User: The target is a nonstructural protein from unclassified Microviridae.

Target sequence: MTRYILYLEFPREMYLDSPSKMRKMFLDFTEYVRLFFINRNFYSFSIDYVRELILVDVNSSRYDEANSLLDELEDSLSTTKFESFYSIF

Starting minibinder: MPKEYPFKMIDPDTEDPVYHALVVDDNKNVSLKKLASAGSTMGIRVILERLEAAGVSLESVLKVLDAKAPDDPLIKRLRDRVARLLKKELQ

Here is the predicted structure of the unmutated complex.
Amino acid sequence: MTRYILYLEFPREMYLDSPSKMRKMFLDFTEYVRLFFINRNFYSFSIDYVRELILVDVNSSRYDEANSLLDELEDSLSTTKFESFYSIF
Amino acid sequence: MPKEYPFKMIDPDTEDPVYHALVVDDNKNVSLKKLASAGSTMGIRVILERLEAAGVSLESVLKVLDAKAPDDPLIKRLRDRVARLLKKELQ
Repeated sequence: MTRYILYLEFPREMYLDSPSKMRKMFLDFTEYVRLFFINRNFYSFSIDYVRELILVDVNSSRYDEANSLLDELEDSLSTTKFESFYSIF
Repeated sequence: MPKEYPFKMIDPDTEDPVYHALVVDDNKNVSLKKLASAGSTMGIRVILERLEAAGVSLESVLKVLDAKAPDDPLIKRLRDRVARLLKKELQ
């Protein structure tokens, strides 16, 4: 089982200045990623709304498929408002 | 003067943040530094773009991560991610 974690990184001053806007950014990010995965028939993910993380769990037999999908997601994210903030590990 | 580029990773086993910085000295040498905390971080793609703009190759970053990856599973994940990004244009 391999886990990838997707999240947004904000400068601390942005978060302290407007935590509700940063929370909305996270919620928008989750909807974007969810639709991206669903449109590609990928459902092996969950959202931790408390820690503000998207968790992608794949068994090792699907590792190459998951990497390819995440590479496509990064290409898609590069044209969005999330470009400067997202991280995938 | 060395310049530091701090970033956060989330440990997939603990779900806790782990902080590092890529450090670039005046001679464009890259090193990796673990931090106890960071007041401001940026996404790894942004850091890599800034390093390239400053004349630091992504291959140099990958070498630093390769050196640490055998001893640190979280750095191995970063190394693998950077290697995939290196295969793509960062535009």

All structures and binding changes here are computed predictions, not laboratory measurements.

The first step edits the binder with I10H/L78V. Its Ile10 touches target Ile5, Tyr7 and Leu53, and its Leu78 touches target Phe89. Does this do anything to binding at all?

Model: Not really, it's predicted to be neutral. His10 keeps the same partners, while the shorter Val78 loses target Phe89. The starting design remains the parent, the best so far on which each step builds.

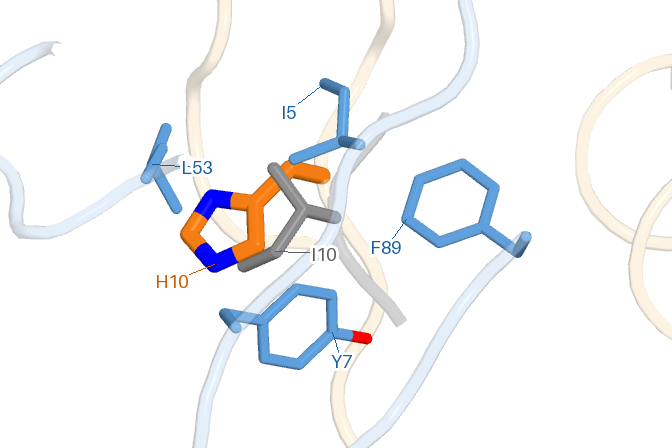
I10H beside target Ile5, Tyr7, Leu53 and Phe89, with the old side chain gray, the new orange and target residues blue. Only one of the repeated predictions is pictured each time, with dashes for its possible hydrogen bonds; the text follows the consensus of the predictions, so the two can differ.

User: Binder Glu15 forms salt bridges with target Arg3 and Arg51 but lies near Asp48, a like charge. Say whether I10T/E15K raises binding.

Model: It doesn't; predicted binding is flat, and the parent stays. Thr10 loses target Tyr7. Lys15 pairs with target Asp48 but sits near Arg51, probably trading one repulsion for another.

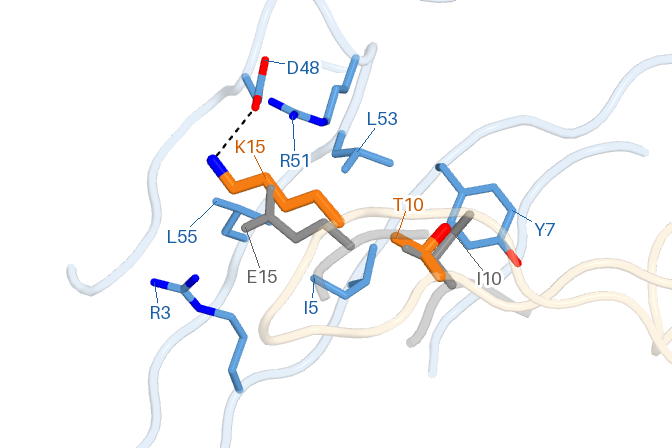
E15K and I10T among target Ile5, Tyr7, Asp48 and Arg51.

User: Binder Ala36, in a loop, and Ala67, in helix 2, make no lasting target contact. Does A36E/A67P weaken the interaction?

Model: No, the modelled interaction is essentially unaffected. Neither replacement engages the target, and neither is kept.

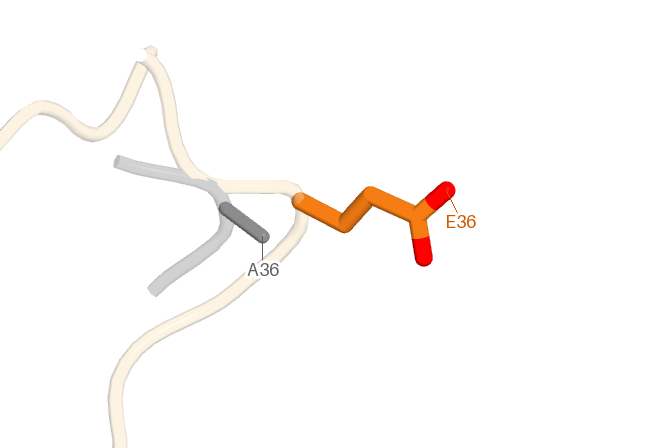
A36E, with no target residue close enough to draw.

User: What happens to binding with E15L/V24A? Both sit in binder strand 2, where Glu15 has its salt bridges and Val24 has no steady target partner.

Model: Predicted binding deteriorates, so the pair is dropped. The binder cannot be placed reliably, leaving no contacts to explain the loss or separate the edits.

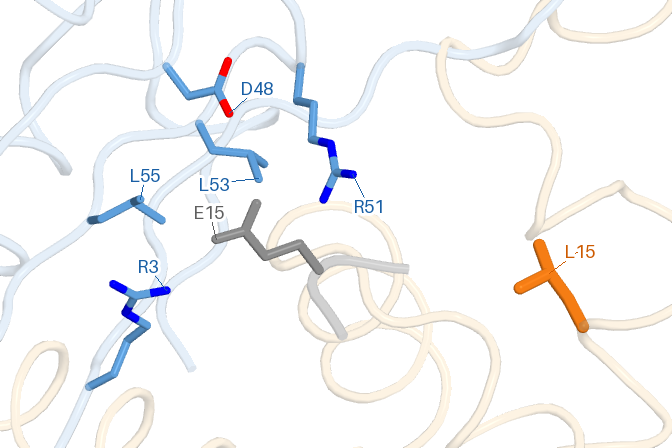
E15L laid onto the parent's pose, near target Arg3, Asp48, Arg51, Leu53 and Leu55.

User: Binder Ser40, in a loop, only grazes target Arg12. True or false: relative to the parent, I10V/S40N would favor binding.

Model: False; binding is expected to be unaffected, and the parent stays. Val10 retains isoleucine's partners, suggesting a smaller branched side chain suffices. Asn40 just brushes target Arg12 and Glu13.

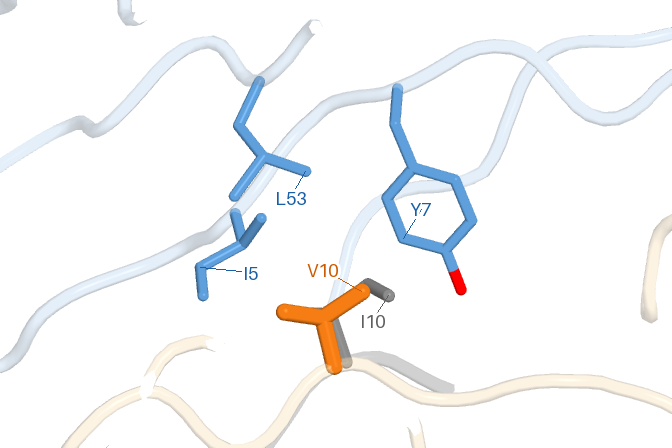
I10V against target Ile5, Tyr7 and Leu53.

User: Binder Gly43, just before helix 1, skims target Glu9 and Ser87; Arg45, in that helix, rests on target Tyr86. Does G43S/R45N improve complementarity?

Model: Yes, predicted binding improves, and this becomes the parent. Ser43 hydrogen-bonds to the backbone of target Ser84 and lies against Phe85. Asn45 bonds to the target backbone at Glu83 and Tyr86, and binder Gly39 gains a backbone bond to target Arg12. Short polar side chains seem to suit this accessible backbone, though neither edit can be credited alone.

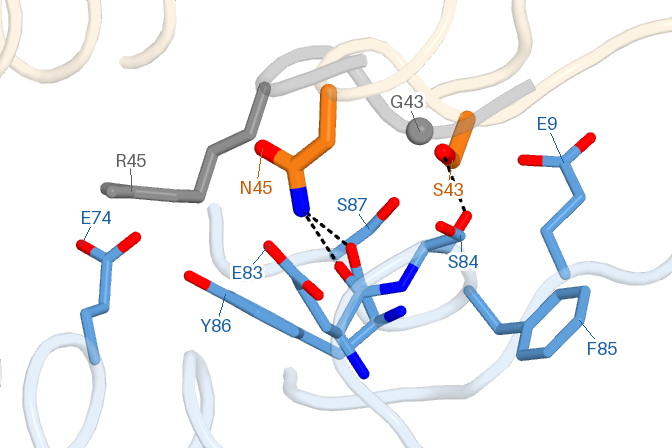
G43S and R45N along target Glu83, Ser84, Phe85 and Tyr86.

User: Binder loop residue Met42 grazes target Glu9. Arg77, in binder helix 3, hydrogen-bonds to the backbone of target Arg3 and Phe89 and leans on the latter. Does M42A/R77E affect binding at all?

Model: Yes, it weakens predicted binding greatly and is discarded. No dependable pose emerges. Glutamate cannot donate arginine's hydrogen bonds, a plausible cause, but M42A may contribute.

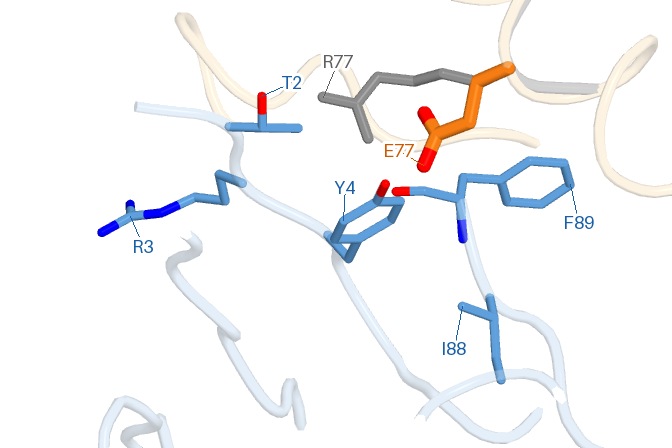
R77E laid onto the parent's pose, near target Thr2, Arg3, Tyr4, Ile88 and Phe89.

User: Binder Met9, in strand 1, touches target Phe89, and Lys88, in helix 3, pairs with target Asp75. Say whether M9N/K88L raises binding.

Model: It doesn't; it lowers predicted binding sharply, so the parent stays. The pose is uncertain, but polar asparagine may be a poor partner for the phenyl ring, and leucine cannot form the salt bridge.

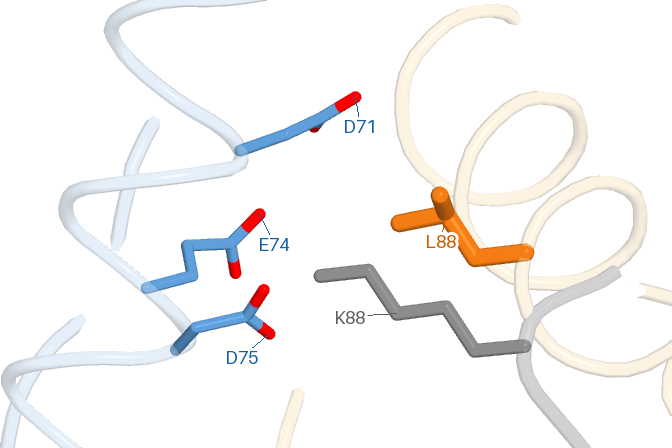
K88L near target Asp71, Glu74 and Asp75.

User: Binder Gly39 has that backbone bond to target Arg12, and Lys88 its bridge to target Asp75. Does G39V/K88M weaken the interaction?

Model: Yes, the computed interaction weakens, and neither edit is kept. Val39 and Met88 hardly reach those partners. The loop may need glycine's flexibility, the lost charge may matter, or both.

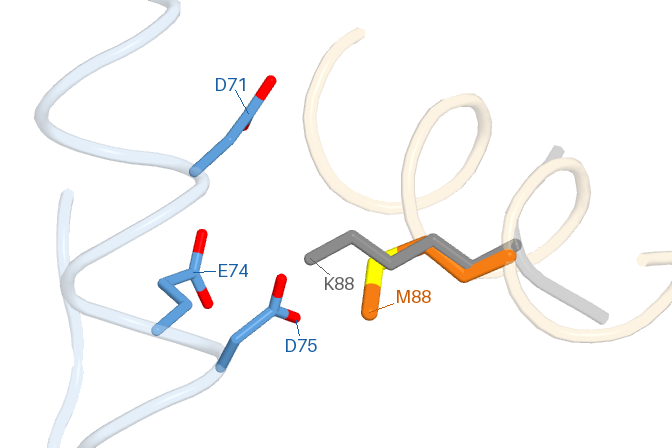
K88M near target Asp71, Glu74 and Asp75.

User: Binder Lys8, in strand 1, makes a backbone hydrogen bond to target Tyr7; Glu15 sits among target Arg3, Asp48 and Arg51. What happens with K8R/E15L?

Model: Binding is predicted to improve, making this the parent. Arg8 keeps the backbone bond, lies against target Tyr7 and forms a salt bridge with Glu9. Leu15 settles onto target Arg51, Leu53 and Leu55, exchanging mixed charge interactions for nonpolar contact. Either edit could drive the gain. The earlier E15L loss may reflect V24A or the different parent.

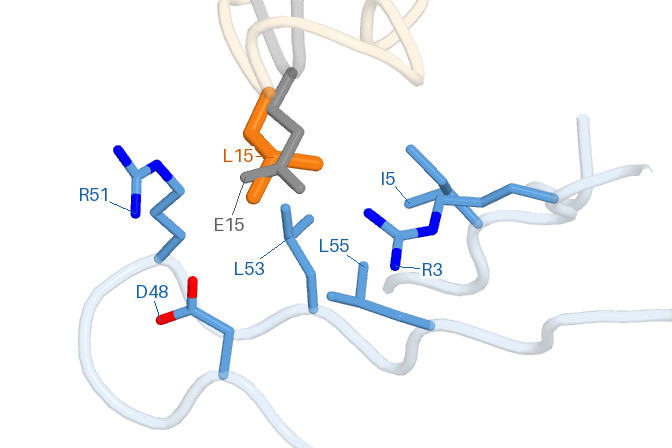
E15L among target Arg3, Asp48, Arg51, Leu53 and Leu55.

User: Binder Arg8 now engages target Tyr7 and Glu9, and Ser40 rests against target Arg12. True or false: R8A/S40K would favor binding.

Model: False; it is predicted to disfavor binding and is dropped. Ala8 keeps only the backbone bond, while Lys40 still touches target Arg12. Losing arginine's side-chain contacts is the likely cost, though lysine beside a positive residue may also hurt.

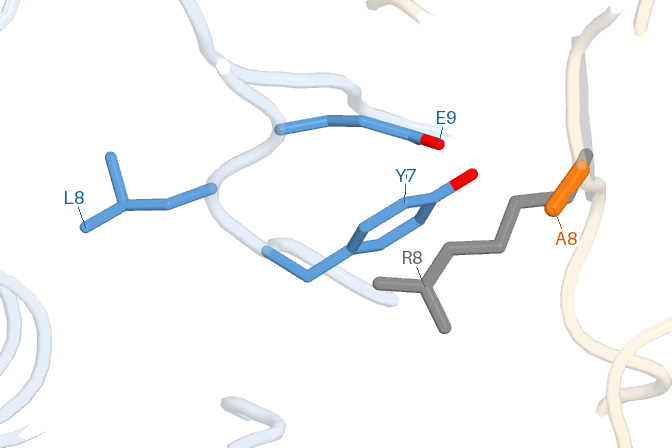
R8A beside target Tyr7, Leu8 and Glu9.

User: Does R8M/M9G improve complementarity? It replaces that same binder arginine and the methionine touching target Phe89.

Model: No, modelled binding worsens, and the parent stays. Met8 makes backbone bonds to target Tyr7 and Glu9 but no salt bridge, and Gly9 scarcely reaches target Phe89. Binder Phe7 and Leu74 now meet that ring while Ile44 leaves it, a rearrangement that apparently fails to compensate.

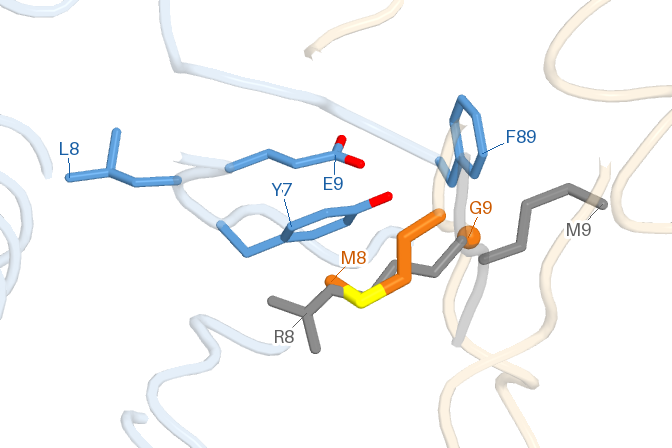
R8M and M9G beside target Tyr7, Leu8, Glu9 and Phe89.

User: Binder Ile10 covers target Ile5, Tyr7 and Leu53; Asn45 touches target Ser84 and bonds to Tyr86's backbone. Does I10V/N45H do anything to binding?

Model: Not really, the prediction is neutral, so neither is kept. Val10 covers the same patch. His45 trades the backbone bond for a hydrogen bond to target Glu74 and contact with Tyr86, perhaps an even exchange.

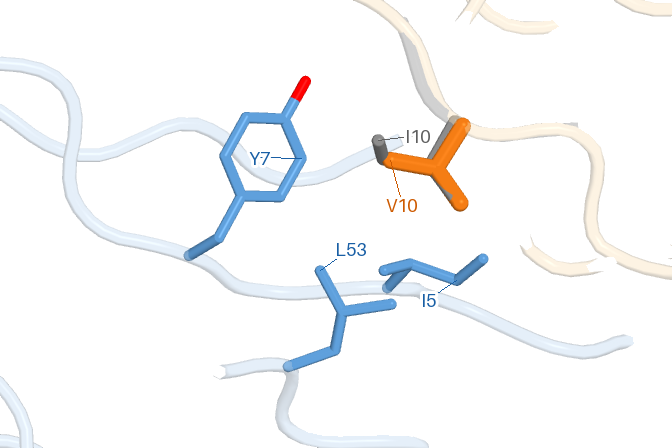
I10V beside target Ile5, Tyr7 and Leu53.

User: Binder Leu15 touches target Arg51, Leu53 and Leu55, and Arg77 holds the target backbone at Arg3 and Phe89. Say whether L15H/R77F raises binding.

Model: It doesn't; predicted binding falls steeply, and the parent stays. His15 keeps leucine's partners and adds a backbone bond to target Arg51. Phe77 loses the hydrogen bonds and merely brushes target Thr2 and Phe89. This again suggests Arg77 matters, without isolating it.

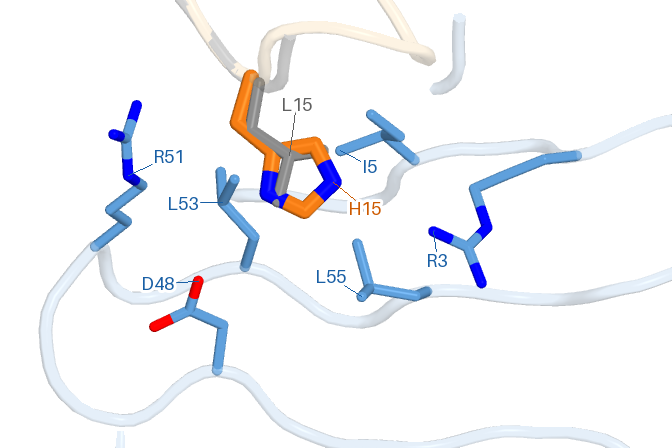
L15H near target Arg51, Leu53 and Leu55.

User: Binder Pro12, in a loop, rests on target Arg3, while Arg8 and Ile10 hold their contacts around target Tyr7. Does R8Y/I10L/P12D weaken the interaction?

Model: Yes, the predicted interaction is much weaker, so these edits are dropped. Tyr8 and Leu10 keep their neighbors, but the bridge to target Glu9 goes. Asp12 makes a backbone bond to target Arg3 instead of resting on it. Binder Leu15, Met42 and Ser43 also lose contacts, possibly because the fit shifts without proline's rigidity, though any of the edits could contribute.

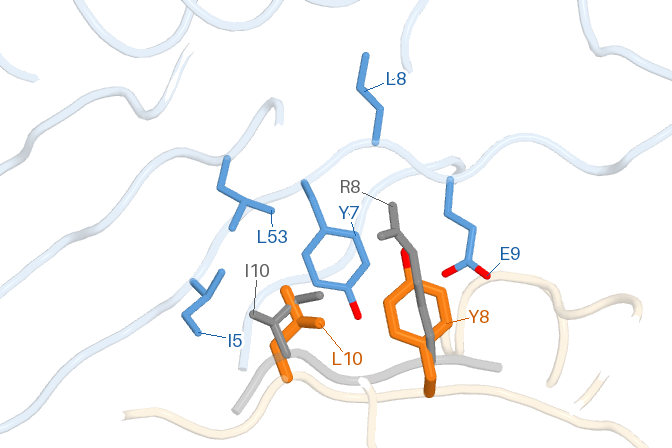
R8Y and I10L beside target Ile5, Tyr7, Glu9 and Leu53.

User: Binder Leu78 touches target Phe89, and Lys88 pairs with target Asp75. What happens with L78Y/K88E?

Model: Predicted binding stays about level, and the parent remains. Tyr78 still meets target Phe89, Glu88 has no lasting partner, and binder Arg8 and Pro12 gain backbone bonds. The Lys88 bridge thus looks dispensable, which casts suspicion on M9N and G39V in the earlier losses.

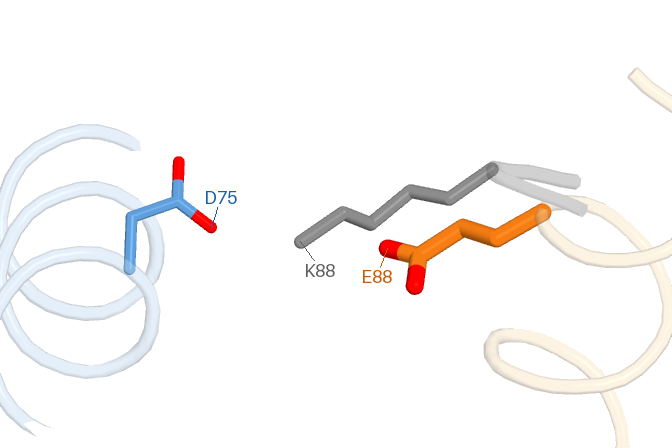
K88E near target Asp75.

User: Binder Met9 touches target Phe89, Ile10 covers its usual patch, and Asp80, in helix 3, has no steady target contact. True or false: M9I/I10V/D80R would favor binding.

Model: True, by prediction, and the edits are kept. Ile9 and Val10 retain the same partners, binder Pro12 gains contact with target Ile5, and Arg80 grazes target Thr2, Tyr4, Tyr63 and Phe89. Such small contact changes don't clearly explain the gain. Beta-branched isoleucine may steady the strand, or the charge reversal may help; earlier steps containing I10V are neutral.

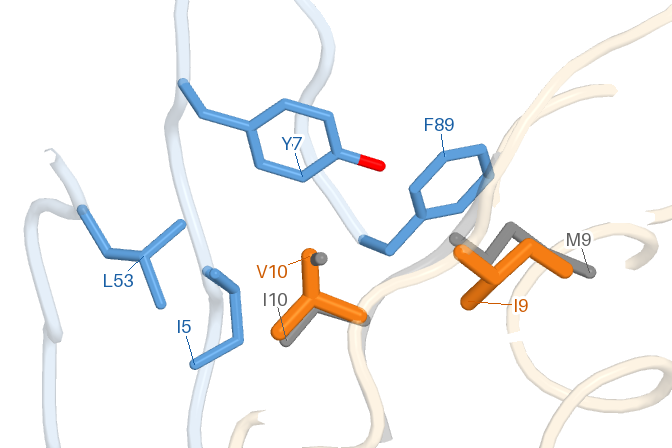
I10V and M9I against target Ile5, Tyr7, Leu53 and Phe89.

User: Which design is best overall, and what does this target want?

Model: The best carries K8R/M9I/I10V/E15L/G43S/R45N/D80R and is predicted to bind far better than the start, with a confidently modelled interface.

Final sequence: MPKEYPFRIVDPDTLDPVYHALVVDDNKNVSLKKLASAGSTMSINVILERLEAAGVSLESVLKVLDAKAPDDPLIKRLRRRVARLLKKELQ

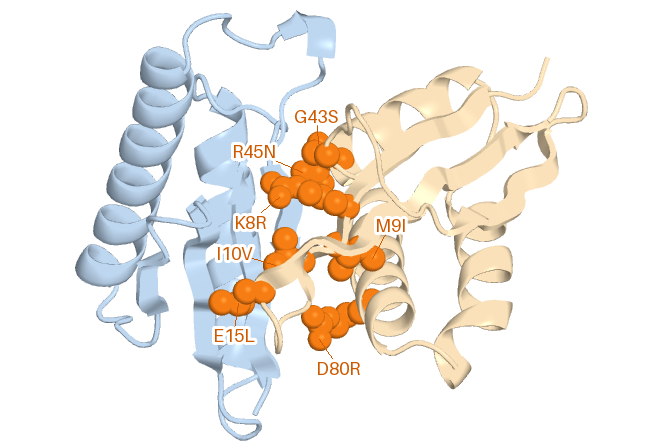
The final complex, target pale blue and binder pale orange, with side chains that differ from the start as orange spheres.

The predictions favor a binder strand hydrogen-bonded to target Tyr7, with arginine at 8 for target Glu9 and a hydrophobic residue at 9 for target Phe89. Position 10 is tolerant, with valine enough for target Ile5, Tyr7 and Leu53, and leucine at 15 suits target Leu53 and Leu55. Small polar residues at 43 and 45 match the target backbone around Ser84 and Tyr86. In binder helix 3, Arg77 bonds to the target backbone, while Arg81 and Arg84 pair with target Glu74 and Asp71.

The predictions disfavor replacing binder Arg77, removing the charge at 8, or putting asparagine or glycine at 9, and they suggest keeping Pro12, Val24 and Gly39. Each preference is inferred from edits made in combination.